Researcher: The target is a polyketide synthase dehydratase domain-containing protein from Xanthomonadaceae, and the binder is a 91-residue minibinder.

Target: MTDFTIPADHPCLPGHFPGQPIVPGVVVLDRVLAAIEARYGALGALRMPQVKFLQPLLPEQTARIELQPAADAPDAPPRWRFRVLRDDILIASGEVHPECRASAEAPAG

Starting design: SKEEEEEVEKFIKNFEEEAKELIKEVLKLAKEKGVKISEEKLKEMLETYVRIFRRFAREIIFNENPEVVEFIKEAHDYFINYLKKLKKKLQ

Predicted starting complex, target first:
């Protein structure tokens, strides 16, 4: 599990909402990707085929990232399900897949 | 595709160039008006947005999740408009 807190003076927050700033969704997702790379190393291009945001995250609230690697078969590419929680409240969830660098280019026509 | 990757890189480059120009103008106007604005803070904001946009550029290329694309667009519009409002206040 990886915890993170976005400080109230985070560069992406100034002027967002006077009186009640909300952590932007892309900042939350950035931290999810960083956690994957920190634990599993640089994996090249990653895709996020599914993302849901369920509750807002406020600055100074501690969030927890839960990663569930899926190695369903020895030959299958790895993938991760993620959940972002504050206490027991689900903030966001989704999946991250490695791109596997499909170098097969589509014919240009 | 290669064309889609070039289009996303062009988007990031255009964002970065527009933001840098706005930051220059804001800092010039602030100096002329005797208003203190942190150049370091503005540059840190820009660097953070660019790093985030680069992380998600491939989502745009590979049949993007609509929520991720919308978050990128919201972040882009927010920062550019923040700089434009700051410039307007100093004029």
């Amino acid at each position: 599990m990886t915890d993170f807190t976005i400080p109230a003076d985070h560069p992406c927050l100034p002027g967002h909402f006077p009186g009640q700033p909300i952590v932007p969704g892309v900042v939350v997702l950035d931290r999810v990707l960083a956690a994957i790379e920190a634990r599993y190393g640089a994996l090249g291009a990653l895709r996020m085929p599914q993302v849901k945001f369920l509750q807002p995250l406020l600055p100074e609230q501690t969030a927890r990232i839960e990663l569930q690697p899926a190695a369903d078969a020895p030959d299958a590419p790895p993938r991760w399900r993620f959940r972002v929680l504050r206490d027991d409240i689900l903030i966001a969830s989704g999946e991250v897949h490695p791109e596997c660098r499909a170098s097969a280019e589509a014919p240009a026509g | 595709s290669k064309e889609e990757e070039e289009e996303v890189e062009k988007f990031i480059k255009n964002f970065e160039e527009e933001a840098k120009e706005l930051i220059k103008e804001v800092l010039k106007l602030a100096k002329e008006k005797g208003v203190k604005i942190s150049e370091e803070k503005l540059k840190e904001m820009l660097e953070t947005y660019v790093r985030i946009f680069r992380r998600f550029a491939r989502e745009i290329i590979f049949n993007e999740n609509p929520e991720v694309v919308e978050f990128i667009k919201e972040a882009h519009d927010y920062f550019i408009n923040y700089l434009k409002k700051l410039k307007k206040k100093l004029q």

How does it sit?

Modeller: The binder's second helix runs from the target's Pro11 loop, across the helix bearing Asp30, to the strand of loop around Met48. Its third helix lies against target residues including Gly25 and Phe53. All structures and outcomes here are model predictions, and experiments might show something different.

Researcher: What does Thr48Met do in the binder's second helix?

Modeller: Predicted binding is about the same. Threonine rests on the target's Cys12, and the longer methionine also reaches Pro11, to no evident benefit. The starting design remains the incumbent, meaning the best so far.

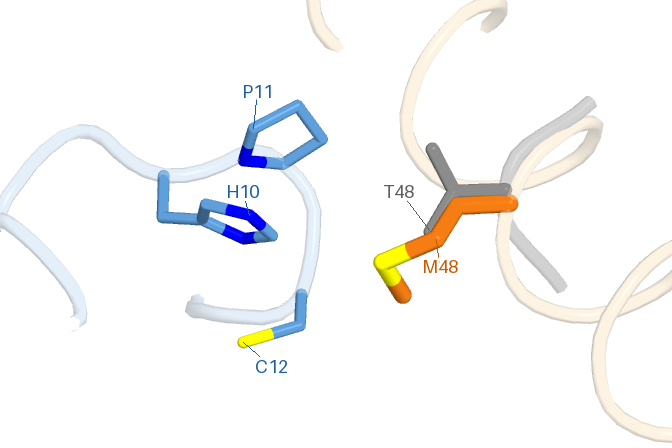
Thr48Met beside target His10, Pro11 and Cys12, with the old side chain gray, the new one orange and target residues blue. Here and below, any dashes link polar atoms that lie close in one sampled model; the text follows the consensus of the predictions, so the two can differ.

Researcher: And Arg55Asn/Phe56Trp, further along that helix?

Modeller: Predicted binding is far weaker, and the variant has no reliable placement on the target. In the incumbent, Arg55 forms salt bridges with the target's Asp30 and Glu37, while Phe56 nestles among Leu29, Asp30, Leu33 and Met48. Lost charge, added bulk or both could be responsible.

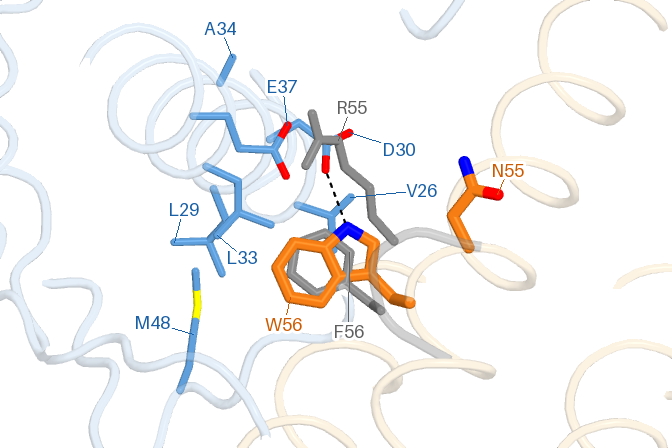
Arg55Asn/Phe56Trp with target Leu29, Asp30, Leu33, Glu37 and Met48.

Researcher: What about Tyr49Trp/Ile52Leu?

Modeller: This pair gives stronger predicted binding and becomes the incumbent. Tryptophan gives up tyrosine's hydrogen bond to the target's Cys12 backbone, but spreads over Cys12, Pro24 and Val26. Leucine keeps isoleucine's contact with target Asp30 and leaves Val26. The broader ring may suit this nonpolar patch, though neither substitution can be credited separately.

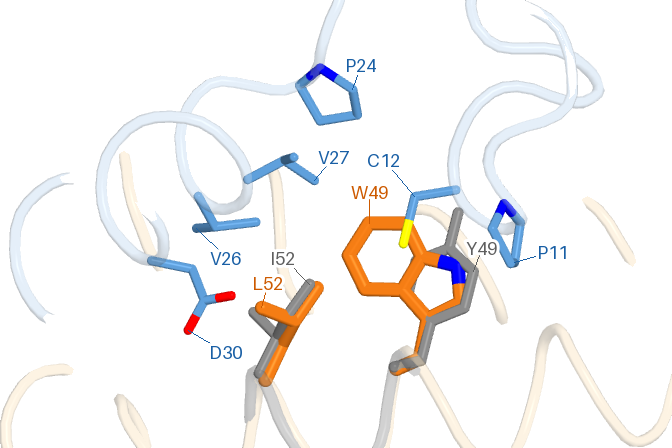
Tyr49Trp/Ile52Leu with target Cys12, Pro24, Val26 and Asp30.

Researcher: How does Arg55Phe fare?

Modeller: It makes predicted binding much weaker. Phenylalanine touches the target's Leu33 and Leu46, but loses both salt bridges and a hydrogen bond to the Asp30 backbone. With only one position changed, this suggests that nonpolar contact cannot replace a positive charge beside these acidic residues.

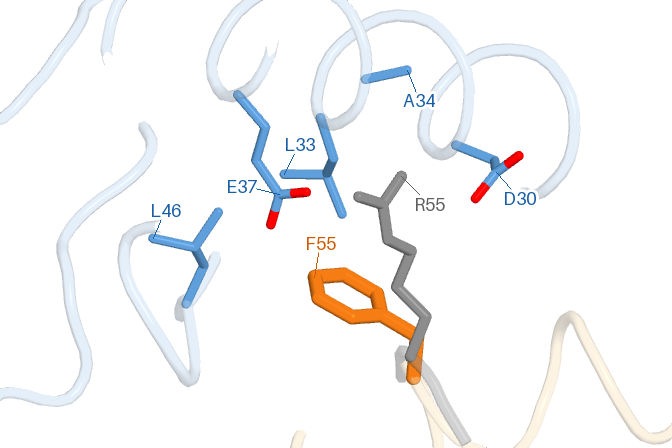
Arg55Phe with target Asp30, Leu33, Glu37 and Leu46.

Researcher: In the third helix, what happens with Phe71Ala?

Modeller: Predicted binding weakens. The ring covers the target's Gly25 and Phe53, whereas alanine touches only Phe53. Glycine has no side chain, so the binder probably needs enough bulk to fill the space above it.

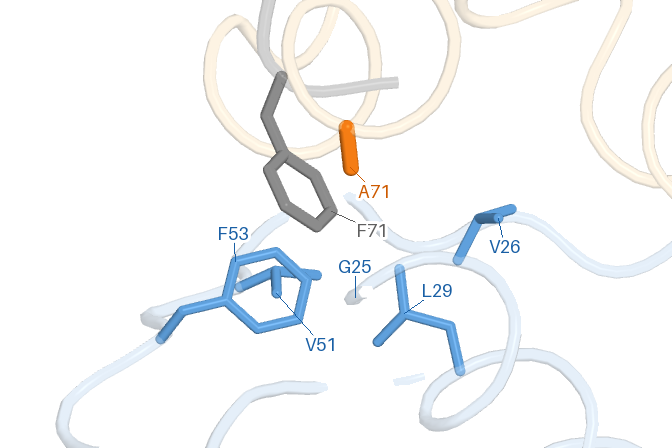
Phe71Ala with target Gly25, Val26 and Phe53.

Researcher: And Glu44Gly, back in the second helix?

Modeller: The prediction is for weaker binding. Glutamate lies against the target's Pro11, which glycine only grazes. Glycine also tends to destabilize helices, so the cost may come from the backbone rather than the lost contact.

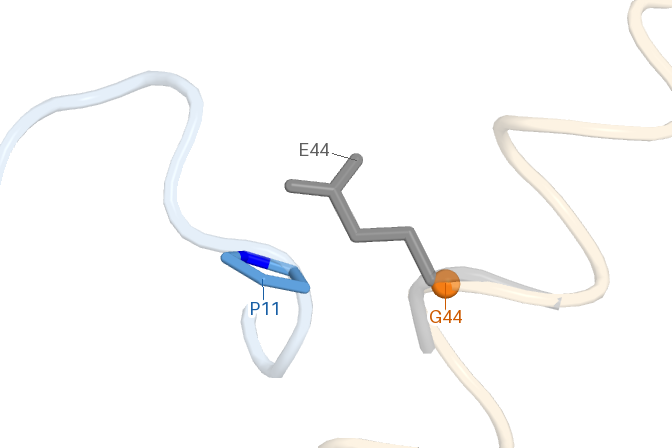
Glu44Gly beside target Pro11.

Researcher: What does Lys41Asn do?

Modeller: It weakens predicted binding. In the incumbent, lysine donates a hydrogen bond to the backbone of the target's Asp9. Asparagine makes no lasting contact, presumably because it is too short.

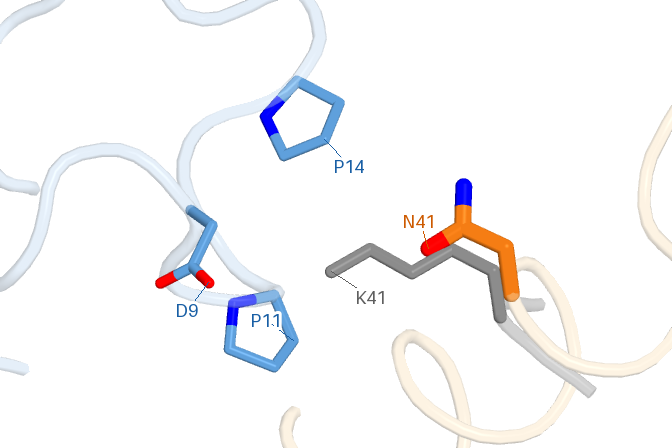
Lys41Asn with target Asp9, Pro11 and Pro14.

Researcher: How about Met45Gln/Glu59Phe?

Modeller: Together they leave predicted binding weaker. Methionine covers the target's Pro11 and Pro14, while the more polar glutamine keeps only Pro11. Glu59 lies along target Arg47 and hydrogen-bonds to the Met48 backbone, but phenylalanine merely brushes that loop. Either loss could matter.

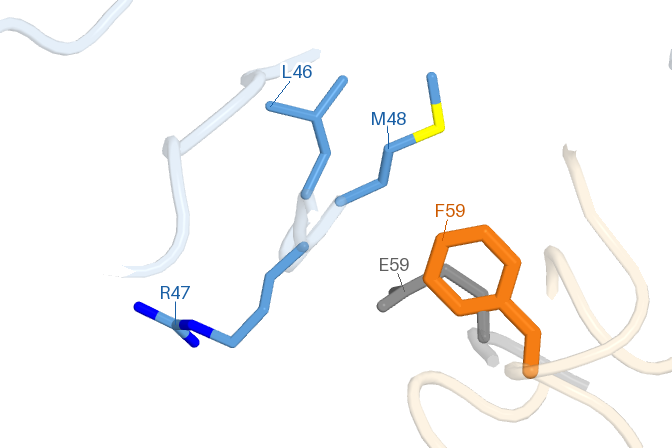
Glu59Phe with target Leu46, Arg47 and Met48.

Researcher: And Arg55Ala/Phe56Tyr?

Modeller: Binding is predicted to be far weaker, with no trustworthy bound arrangement. Alanine cannot form arginine's salt bridges, and tyrosine would bring a hydroxyl into the largely nonpolar surroundings of Phe56. Removing the binder's Arg55 is costly even alone, so tyrosine's share is unknown.

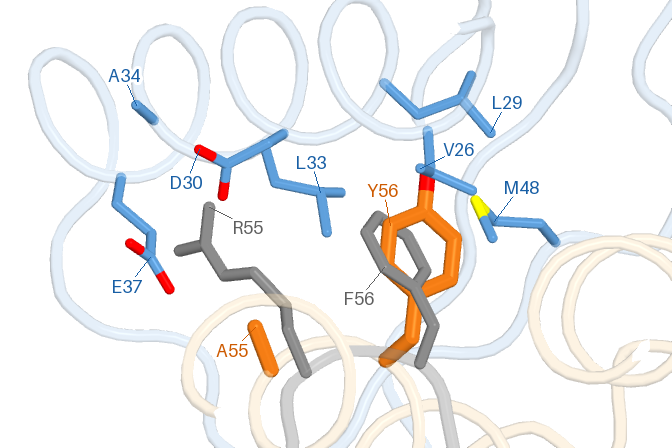
Arg55Ala/Phe56Tyr, laid onto the earlier design's pose, with target Leu29, Asp30, Leu33, Glu37 and Met48.

Researcher: What comes of Ser1Asp/Glu59Ile?

Modeller: Predicted binding hardly changes, and the incumbent stays. The binder's first residue has no stable target contact in either form. Isoleucine trades the hydrogen bond to target Met48 for packing against it, while the binder's Glu64 gains a salt bridge with target Arg47. That hydrogen bond seems replaceable.

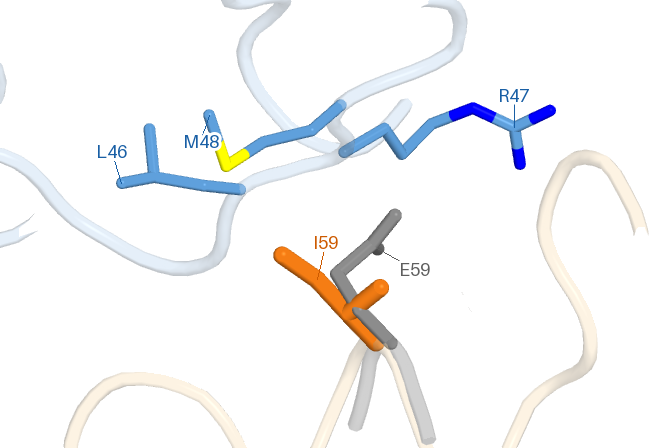
Glu59Ile with target Leu46, Arg47 and Met48.

Researcher: And Glu59Tyr/Asn65Trp?

Modeller: Weaker binding is predicted. Tyrosine lies on the target's Leu33 and Leu46 instead of Arg47 and Met48. In the binder's loop before the third helix, tryptophan loses asparagine's hydrogen bond to the target's Pro49 backbone and finds no steady partner. Two large rings may fit poorly along this stretch, but their effects cannot be separated.

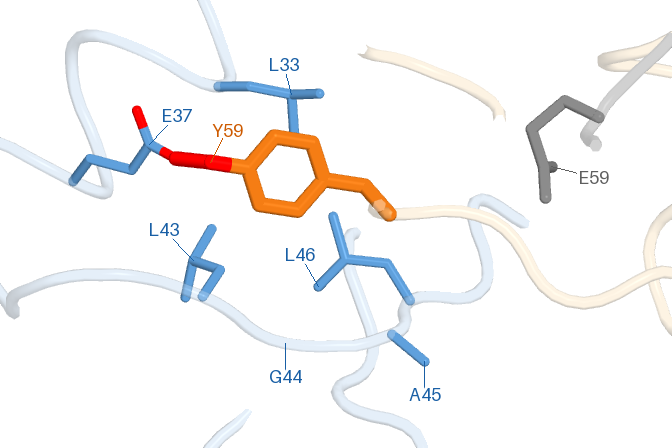
Glu59Tyr, with the old binder laid onto the new pose, near target Leu33, Glu37 and Leu46.

Researcher: What about Leu52Tyr/Phe71Trp?

Modeller: Predicted binding comes out weaker. Leucine touches only the target's Asp30, while tyrosine adds Cys12, Val26, Val27 and a hydrogen bond to His10. However, the binder's Arg55 loses its bond to the target's Asp30 backbone, and tryptophan at 71 keeps target Phe53 but leaves Gly25. Either larger ring might disturb the fit.

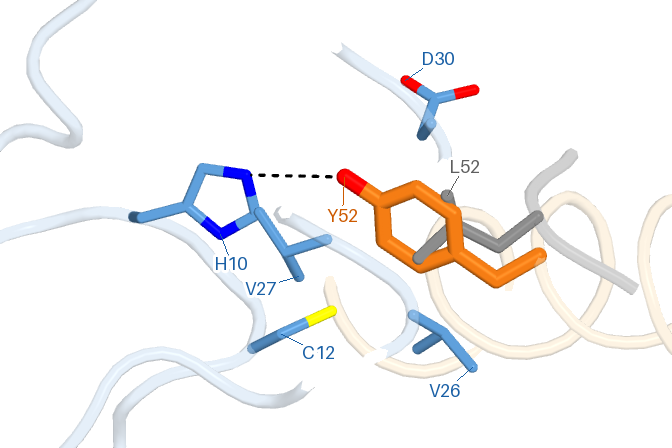
Leu52Tyr with target His10, Cys12, Val26, Val27 and Asp30.

Researcher: What does Tyr78Ala do in the third helix?

Modeller: It strengthens predicted binding, making this variant the incumbent. Tyrosine hydrogen-bonds to the backbone of the target's Pro14, Gly15 and His16, whereas alanine simply touches His16. Elsewhere, the binder's Arg58 and Glu64 gain salt bridges with target Glu99 and Arg47. Both also appear in the Phe71Ala variant, where predicted binding is weaker, so the contacts do not readily explain the gain.

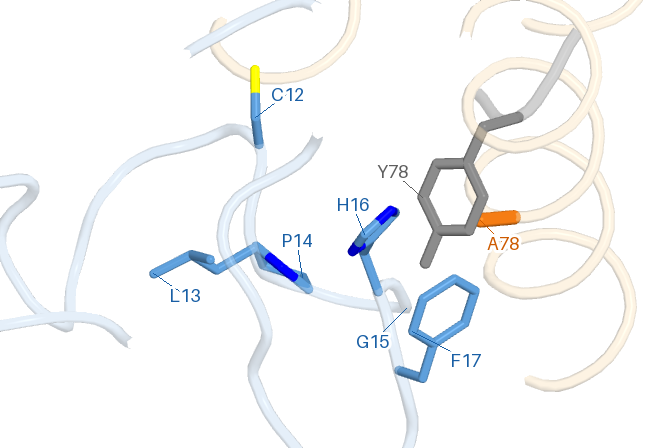
Tyr78Ala with target Pro14, Gly15, His16 and Phe17.

Researcher: And Leu52Phe by itself?

Modeller: Predicted binding is weaker. Beyond the target's Asp30, the ring reaches His10, Cys12, Val26 and Val27, yet the binder's Glu64 and Asn65 lose their bonds to target Arg47 and Met48. As with tyrosine here, an aromatic ring may wedge the binder out of its preferred seat despite touching more residues.

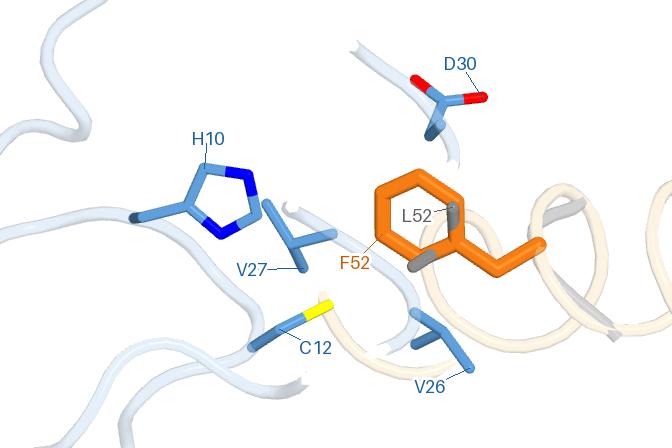
Leu52Phe with target His10, Cys12, Val26, Val27 and Asp30.

Researcher: How does Glu4Ala/Asn65Ser fare?

Modeller: Predicted binding is stronger, and both substitutions enter the incumbent. Asparagine hydrogen-bonds to the backbone of the target's Met48 and Pro49, while serine bonds to that of Met48, Gln50 and Val51. A small polar residue may tuck closer to this exposed backbone. Position 4, in the binder's first helix, has no consistent target contact either way, though an indirect effect remains possible.

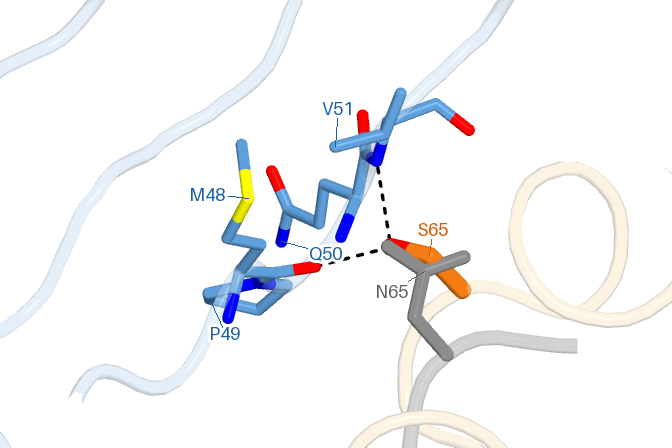
Asn65Ser with target Met48, Pro49, Gln50 and Val51.

Researcher: What about Arg51His/Glu67Phe?

Modeller: The pair weakens predicted binding. Histidine loses arginine's salt bridge with the target's Asp30. Phenylalanine rests on target Val51 and Lys52, but lacks glutamate's hydrogen bond to the Phe53 backbone. The binder's Ser65 also loses its bonds to target Gln50 and Val51. Added packing apparently cannot offset these polar losses.

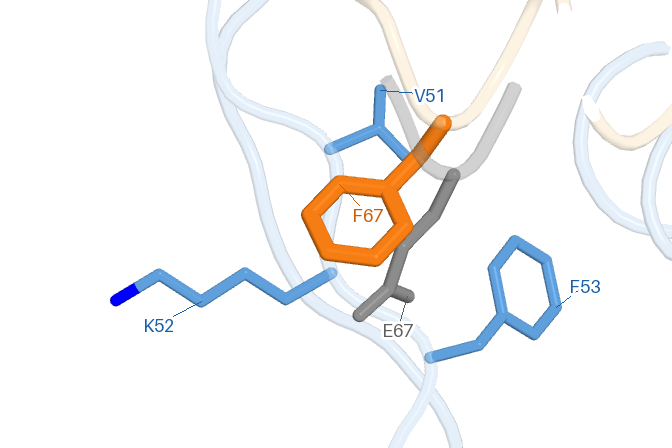
Glu67Phe with target Val51, Lys52 and Phe53.

Researcher: And Phe62Arg/Phe71Ile?

Modeller: Predicted binding is essentially unchanged, so the incumbent stands. Arginine turns packing against the target's Glu99 into a salt bridge, but sits near the like-charged Arg47, and the two effects may cancel. Isoleucine keeps target Gly25 and Phe53 and adds Val26, suggesting that position 71 need not be aromatic.

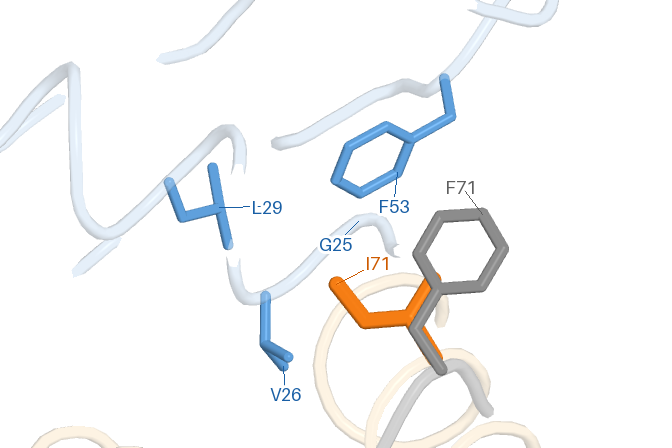
Phe71Ile with target Gly25, Val26 and Phe53.

Researcher: What does Glu44Ala/Glu74Val do?

Modeller: Predicted binding stays level, and neither substitution is kept. Valine touches the target's Phe17, as glutamate does. Alanine, like glycine at 44, scarcely reaches target Pro11, but it favors a helix. That supports a backbone explanation for glycine's cost, although the accompanying substitution leaves some doubt.

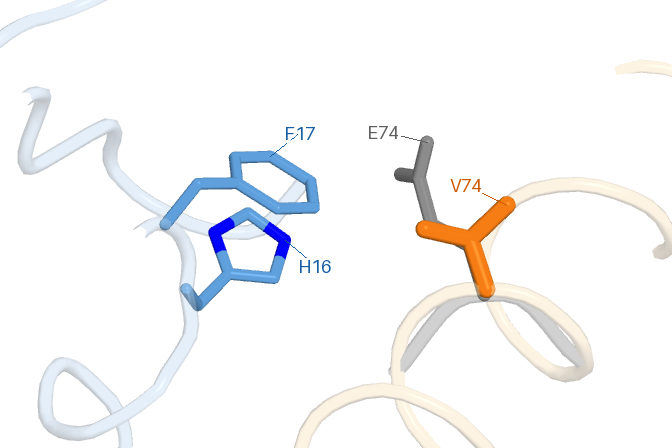
Glu74Val with target His16 and Phe17.

Researcher: Which design is best overall?

Modeller: The one carrying Glu4Ala/Tyr49Trp/Ile52Leu/Asn65Ser/Tyr78Ala. Its predicted binding is far stronger than the starting design's, and its interface is modelled with confidence.

Final design: SKEAEEEVEKFIKNFEEEAKELIKEVLKLAKEKGVKISEEKLKEMLETWVRLFRRFAREIIFNESPEVVEFIKEAHDAFINYLKKLKKKLQ

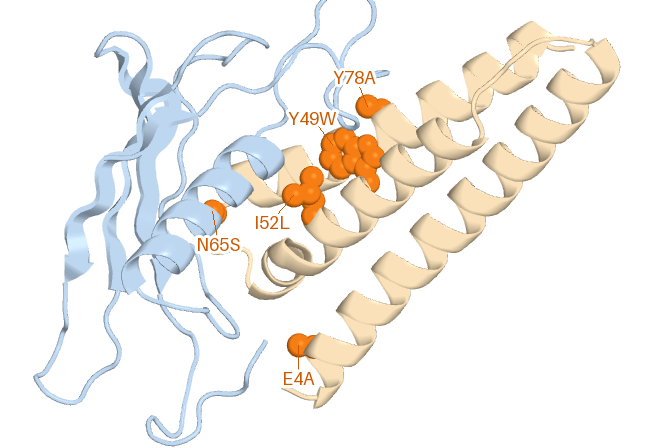
The whole final complex, with the target pale blue, the binder pale orange and side chains that differ from the start as orange spheres.

Researcher: So what does this target want from a binder?

Modeller: The predictions favor positive charge facing the acidic side of the target's helix. The clearest case is the binder's Arg55, which pairs with target Glu37 in the final design, while Arg51 pairs with target Asp30. Around them, the binder's Phe56 sits among target Val26, Leu29, Leu33 and Met48, and Trp49 covers target Cys12 and Pro24, though neither is tested alone. Binder position 71 suits a substantial nonpolar residue, phenylalanine or isoleucine, over target Gly25 and Phe53.

Along the target's backbone from Met48 to Phe53, the favored design offers hydrogen-bonding partners, including a small serine at 65 and glutamate at 67. It also has leucine at 52, alanine at 78, lysine at 41 and a helix-friendly residue at 44.

The predictions argue against removing the binder's Arg55, putting an aromatic ring at 52, shrinking 71 to alanine or placing glycine at 44. Large rings at 59 and 65 are suspect too, though they appear only in paired substitutions. Touching more of this target does not by itself make predicted binding stronger.